Side-chain changes in a minibinder against a bacterial PTS EIIA type-2 domain-containing protein

The target is a bacterial PTS EIIA type-2 domain-containing protein.

Target sequence: MELSEFISPQLTKLELSSTTKLDAIKELIDMLDTAGYLTDADAFLKSVLEREKVGSTGIGKGIAIPHSRTSTVREVVVAIGRSSAGIEFEALDNRPVHLVFLIAAPIESGGLYLKALARLSRLLRYQEFRTELMEAESVDEIIKIISAEEK

Starting binder sequence: MKKKKEVTEKEIKELLKVIRKKIKEKKKERKKEGVDDPDDETFLILEAMAEVLLDFFKKNGYKGFDPELNKVWNRLAKIIFKEAKEEKKKKQ

Binding has not been measured; all structures and outcomes described here are computational predictions.

Design 1. The binder changes Phe43→Tyr/Leu54→Val give a design that underperforms the starting sequence in silico by a wide margin. Both positions lie in helix 2. Originally, Phe43 rests against target Ile59, Gly60, Lys61, Ile63, Ser121, Leu124 and Arg125, while Leu54 meets target Gly111, Leu114 and Lys115. The altered binder cannot be placed reliably, so its contacts are unknown. A hydroxyl in a largely nonpolar pocket or a shorter side chain at position 54 could each be responsible. Neither is kept.

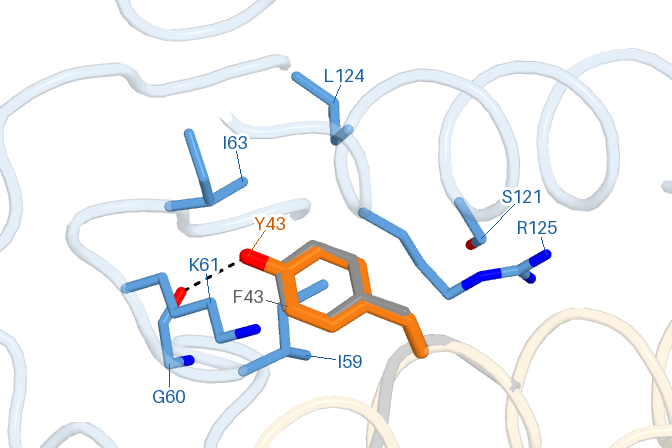
Binder Phe43→Tyr among target residues including Ile59, Ile63, Leu124 and Arg125, with the old side chain in gray, the new one in orange and the target residues in blue. These views use one predicted model apiece and draw its polar contacts as dashes; the discussion ignores those that don't recur across predictions.

Design 2. With Leu46→Met/Glu51→Val in helix 2, the binder outperforms the starting sequence in silico. Leu46 lies against target Ile59, whereas Met46 reaches target His67 and Ser121. Binder position 51 only grazes target Ala118 before and after, and binder Asp40 loses its salt bridge to target Lys61. The longer, flexible methionine may fit this surface better, although its effect cannot be separated from that of the valine. This becomes the best design so far, and both changes are carried forward.

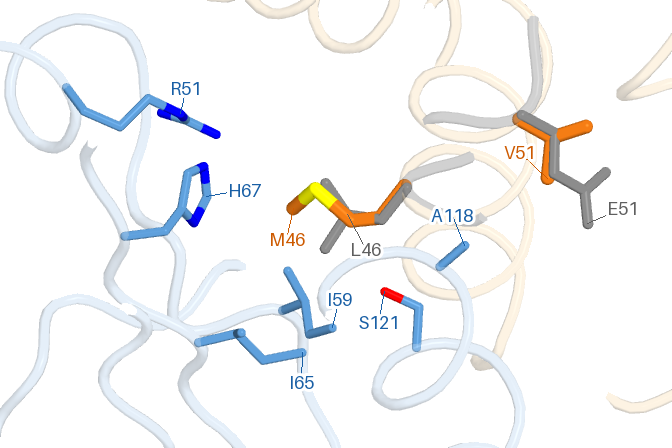
Binder Leu46→Met/Glu51→Val with target Arg51, Ile59, Ile65, His67, Ala118 and Ser121.

Design 3. Phe43→Tyr/Ala77→Arg greatly underperforms the best design so far and is discarded. No dependable model of the complex emerges. Binder Ala77, in helix 3, sits just within reach of target Arg51 and Val54, where an arginine could bring crowding and charge repulsion. Tyr43 is shared with design 1, which casts suspicion on its hydroxyl, but neither design tests it alone.

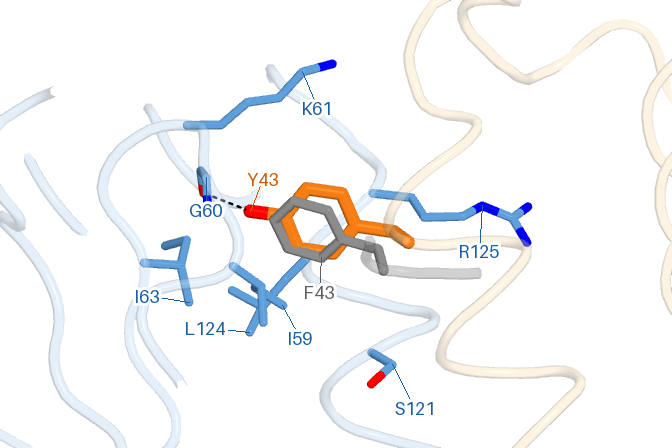
Binder Phe43→Tyr with target Ile59, Gly60, Lys61, Ile63, Ser121, Leu124 and Arg125.

Design 4. Arg30→Met, in binder helix 1, leaves predicted performance essentially unchanged. The arginine makes only marginal contact with target Arg125, while the methionine settles against it. Binder Asp40 switches its salt bridge from target Arg125 to Lys61, and binder Phe43 loses contact with target Ser121. These rearrangements bring no net advantage, and Arg30 stays.

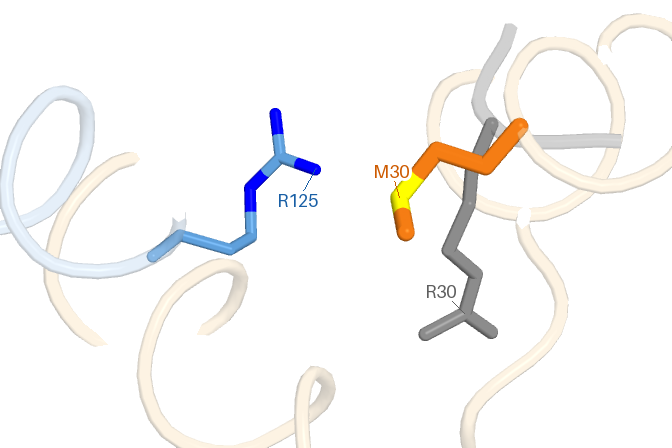
Binder Arg30→Met with target Arg125.

Design 5. A binder carrying Asp66→Ala performs on a par with the best design so far. This residue, in the loop between helices 2 and 3, hydrogen-bonds to target Arg69 through its backbone. Alanine preserves that bond, which probably explains why the carboxylate is dispensable. The change is not adopted.

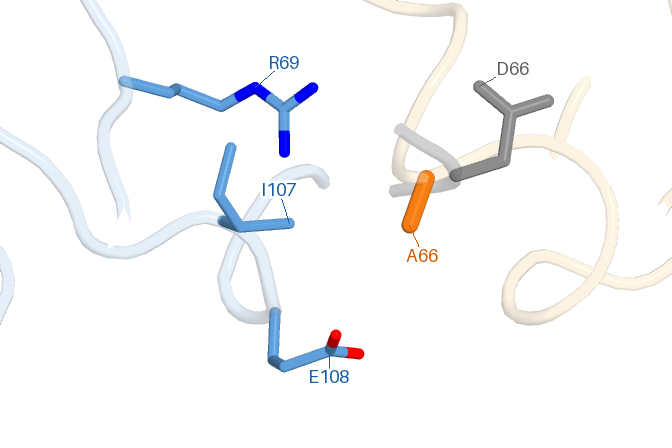
Binder Asp66→Ala with target Arg69, Ile107 and Glu108.

Design 6. After Asp40→Tyr in helix 2, the design underperforms severely in silico. Binder Asp40 both lies against target Arg125 and forms a salt bridge with it. Tyrosine touches target Lys61 and Arg125 but has no charge to offer either. Elsewhere, binder Glu47 gains a salt bridge to target Arg125, and binder Phe43 parts from target Ser121. This basic patch appears to favor a compact acid over an aromatic ring, and Asp40 is retained.

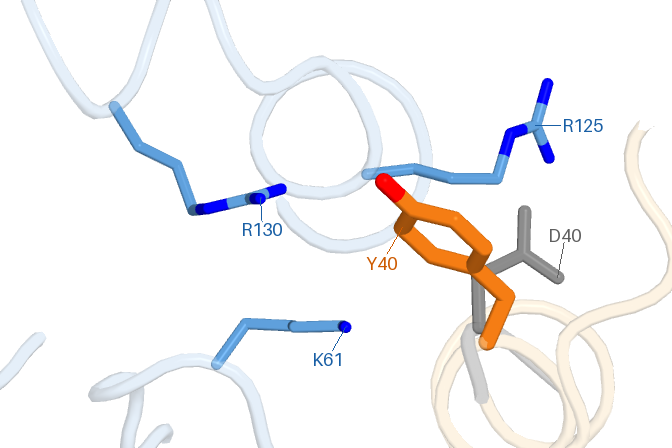
Binder Asp40→Tyr with target Lys61, Arg125 and Arg130.

Design 7. Arg30→Asn roughly matches the best design so far and is not taken forward. Like the arginine, the asparagine hardly engages target Arg125. Binder Asp40 gains a salt bridge to target Lys61, while binder Phe43 loses target Ser121. Together with design 4, this suggests that the interface depends little on the side chain at binder position 30.

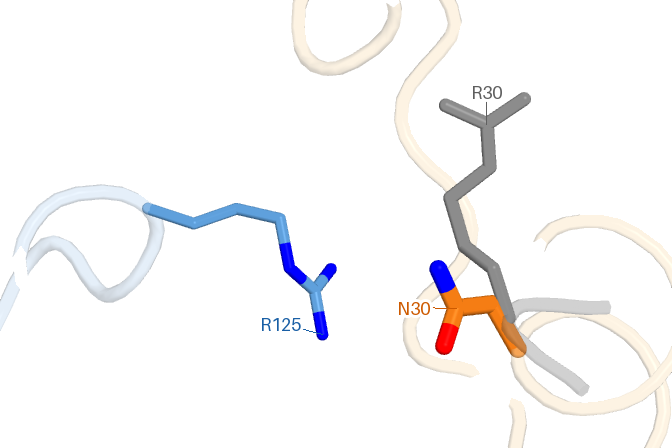
Binder Arg30→Asn with target Arg125.

Design 8. The pair Phe65→Asp/Trp73→Leu underperforms in silico. In the binder loop, Phe65 contacts target Gly110 and Gly111, whereas Asp65 lies against target Ile107 and Glu108. In helix 3, Trp73 hydrogen-bonds to target His67 and covers that residue together with target Leu114 and Leu117; leucine merely brushes this surface and cannot make the bond. New contacts from binder Asp40 to target Lys61 and from binder Met46 to target Leu117 do not compensate. Loss of the indole is a plausible cause, though Asp65 may contribute. Both changes are dropped.

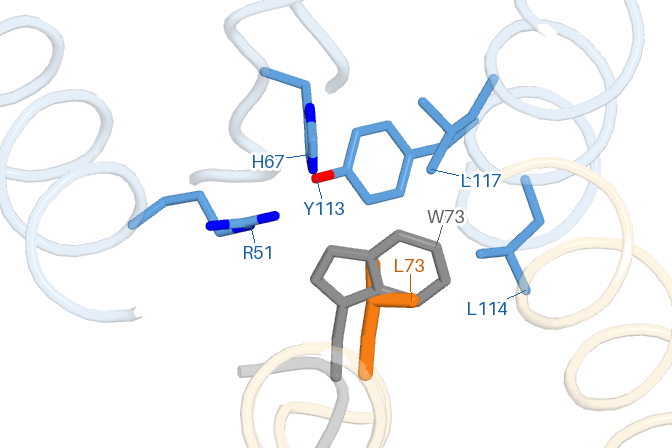
Binder Trp73→Leu with target Arg51, His67, Tyr113, Leu114 and Leu117.

Design 9. Introducing Asp37→Phe/Ala77→Leu makes the binder underperform by a large margin, and neither change is kept. Its position on the target becomes too uncertain to assign contacts. Phenylalanine cannot reproduce the salt bridge from binder loop residue Asp37 to target Lys61, and leucine adds bulk near target Arg51 and Val54. As in design 3, a larger residue at binder position 77 accompanies a steep decline, so space there may be limited, but a second change confounds both cases.

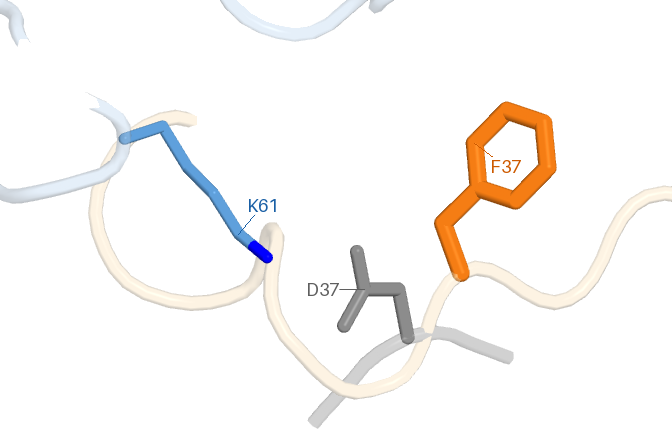
Binder Asp37→Phe with target Lys61.

Design 10. Leu54→Glu, in binder helix 2, underperforms the best design so far and is set aside. Glutamate contacts the same target residues as leucine, namely Gly111, Leu114 and Lys115, so the contacts alone do not explain the result. A likely reason is the cost of partly burying a carboxylate beside target Leu114 without gaining a salt bridge to the neighboring lysine.

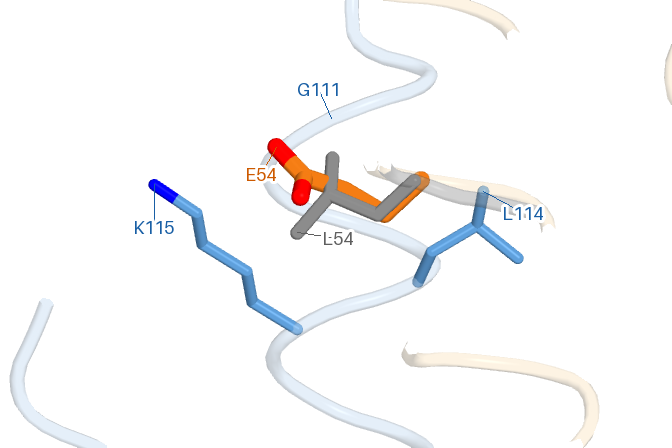
Binder Leu54→Glu with target Gly111, Leu114 and Lys115.

Design 11. With Glu47→Asp in helix 2, the design strongly underperforms in silico. Binder Glu47 extends across target Ala118 and Arg122. Aspartate, one methylene shorter, forms a salt bridge with Arg122 but no longer rests on Ala118. Binder Met46 also loses target His67, while binder Asp40 gains a salt bridge to target Lys61. Since the charge is conserved, side-chain reach and the packing it allows seem to matter more than the added ion pairs. Glu47 remains.

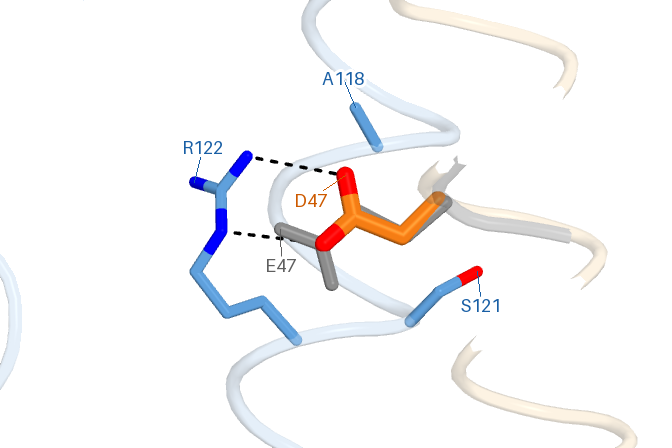
Binder Glu47→Asp with target Ala118, Ser121 and Arg122.

Design 12. Thr42→Pro, near the start of binder helix 2, outperforms the best design so far in silico. Threonine touches target Ile59 and hydrogen-bonds to its backbone. Proline gives up that bond but contacts both Ile59 and Leu92 of the target. Binder Asp40 moves its salt bridge from target Arg125 to Lys61, binder Glu47 gains one with Arg125, and binder Phe43 loses target Ser121. Proline is often tolerated in the first turn of a helix, and here its rigidity and broader nonpolar contact may outweigh the lost bond. Pro42 joins Met46 and Val51 in the best design so far.

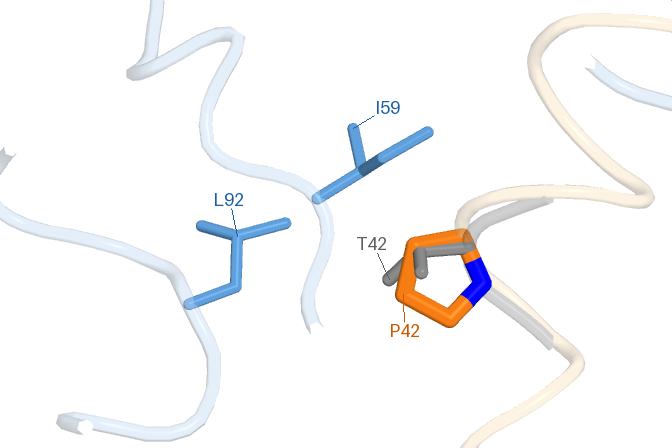
Binder Thr42→Pro with target Ile59 and Leu92.

Design 13. Asp39→Asn makes no appreciable difference in silico and is not retained. At the beginning of binder helix 2, either side chain only skims target Lys61. This charge therefore seems to contribute little, despite lying next to binder Asp40.

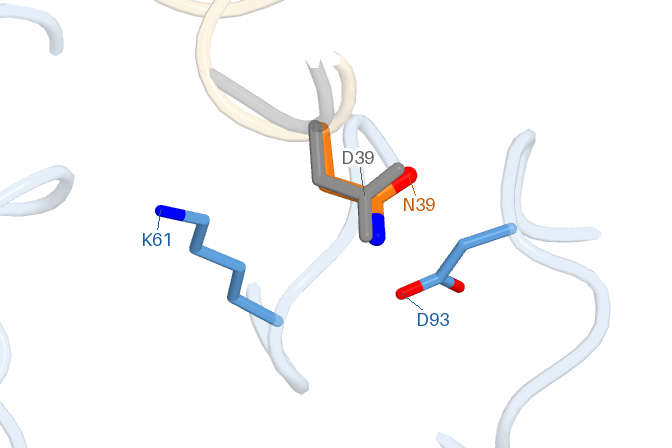
Binder Asp39→Asn with target Lys61 and Asp93.

Design 14. The combination Ile12→Phe/Gly64→Asp performs about as well as the best design so far. Binder position 12, in helix 1, has no persistent contact with the target in either form. In the binder loop, Gly64 sits at the fringe of target Ile107 to Gly110, and Asp64 comes to lie against target Glu108. A contact between two acids would be expected to offer little. Neither change is carried forward.

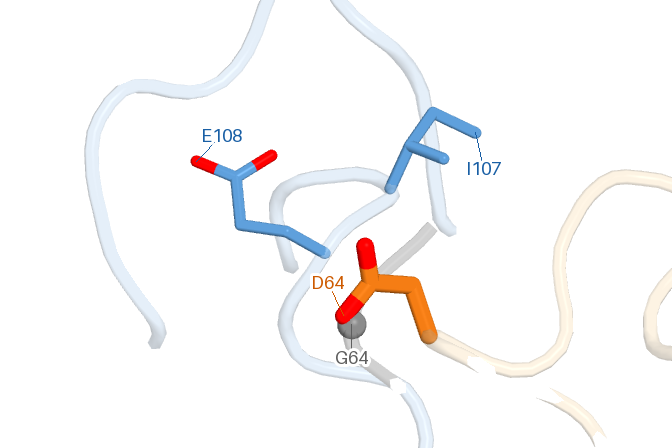
Binder Gly64→Asp with target Ile107 and Glu108.

Design 15. Predicted performance holds level with Lys78→Leu in binder helix 3. Both side chains rest on target Val54, suggesting that the aliphatic part of lysine already supplies what this contact needs. Binder Lys58 also approaches the similarly charged target Lys115, which could offset a small benefit. Lys78 is kept.

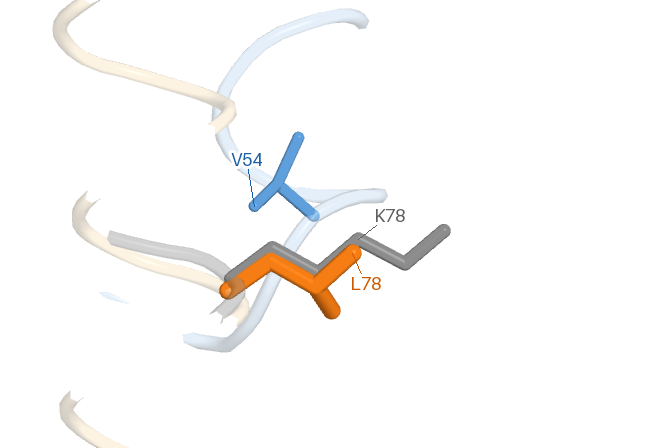
Binder Lys78→Leu with target Val54.

Design 16. The binder with Phe43→Leu underperforms in silico. Leucine keeps target Ile59, Leu124 and Arg125 and picks up Ser121, but loses Gly60, Lys61 and Ile63. Binder Asp40 shifts its salt bridge from target Lys61 to Arg125, and binder Asn70 no longer packs against target Arg69. The smaller side chain probably fills the pocket less completely than the phenyl ring, and the change is rejected.

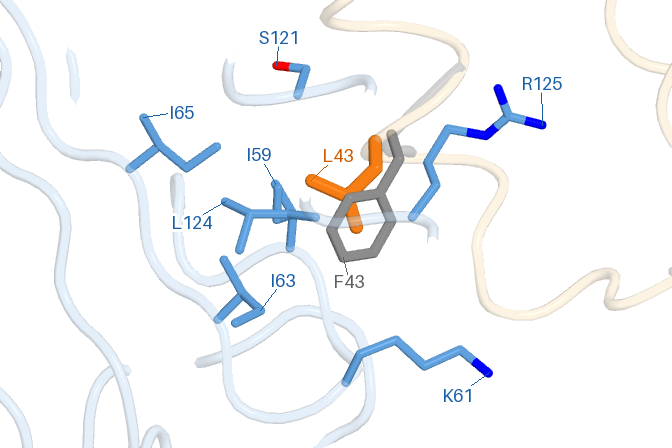
Binder Phe43→Leu with target Ile59, Lys61, Ile63, Ile65, Ser121, Leu124 and Arg125.

Design 17. Arg30→Met/Asn70→Asp neither outperforms nor underperforms the best design so far to any clear degree. In that design, binder Arg30 now hydrogen-bonds to the backbone of target Arg125 and touches Tyr126, while lying close to the positive charges of target Lys61 and Arg125. Methionine simply rests on Arg125. In helix 3, binder Asn70 hydrogen-bonds to both the backbone and side chain of target Arg69, whereas aspartate forms a salt bridge instead. Binder Leu69 gains contact with target Tyr113, and binder Glu47 loses its salt bridge to target Arg125. Gains and losses may cancel, and neither change is adopted.

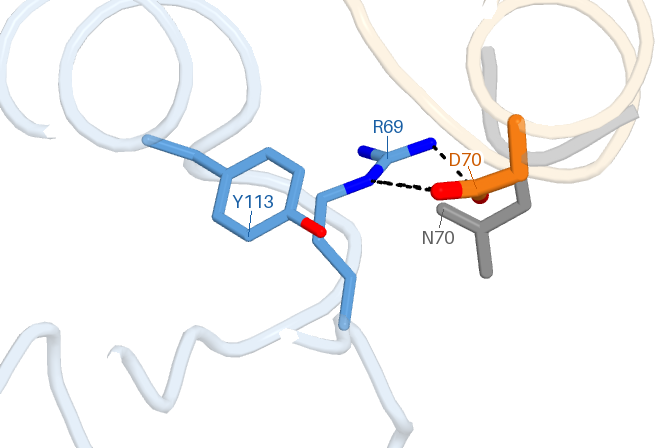
Binder Asn70→Asp with target Arg69 and Tyr113.

The best design overall is design 12, which carries Thr42→Pro/Leu46→Met/Glu51→Val. It far outperforms the starting binder in silico, and its interface is predicted with confidence.

Final binder sequence: MKKKKEVTEKEIKELLKVIRKKIKEKKKERKKEGVDDPDDEPFLIMEAMAVVLLDFFKKNGYKGFDPELNKVWNRLAKIIFKEAKEEKKKKQ

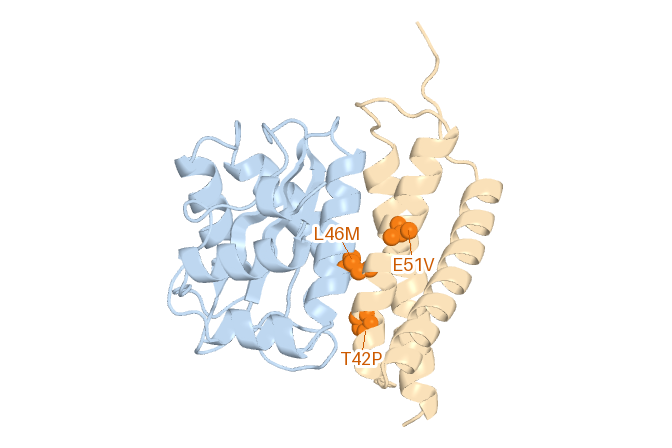
The final complex, with the target in pale blue, the binder in pale orange and the changed binder side chains Pro42, Met46 and Val51 as orange spheres.

The predictions favor a binder whose helix 2 lays nonpolar side chains along the target. Phenylalanine is preferred at binder position 43, in the pocket around target Ile59, Ile63 and Leu124, and proline at 42, against target Ile59 and Leu92. Leucine suits position 54, beside target Leu114. Methionine at 46, reaching target His67 and Ser121, is favored together with valine at 51. In helix 3, tryptophan at 73 appears well matched to target His67, Leu114 and Leu117, although that evidence also comes from a paired change.

Around this core, the models favor acids that reach target Lys61, Arg122 and Arg125: aspartate at binder position 40, glutamate at 47 and, less certainly, aspartate at 37. Binder positions 12, 30, 39, 64, 66, 70 and 78 tolerate the changes tried without benefit. The predictions argue against tyrosine at 40, leucine at 43, a shortened acid at 47 and glutamate at 54. Tyrosine at 43 and bulky residues at 77 are also suspect, though they are seen only alongside other changes.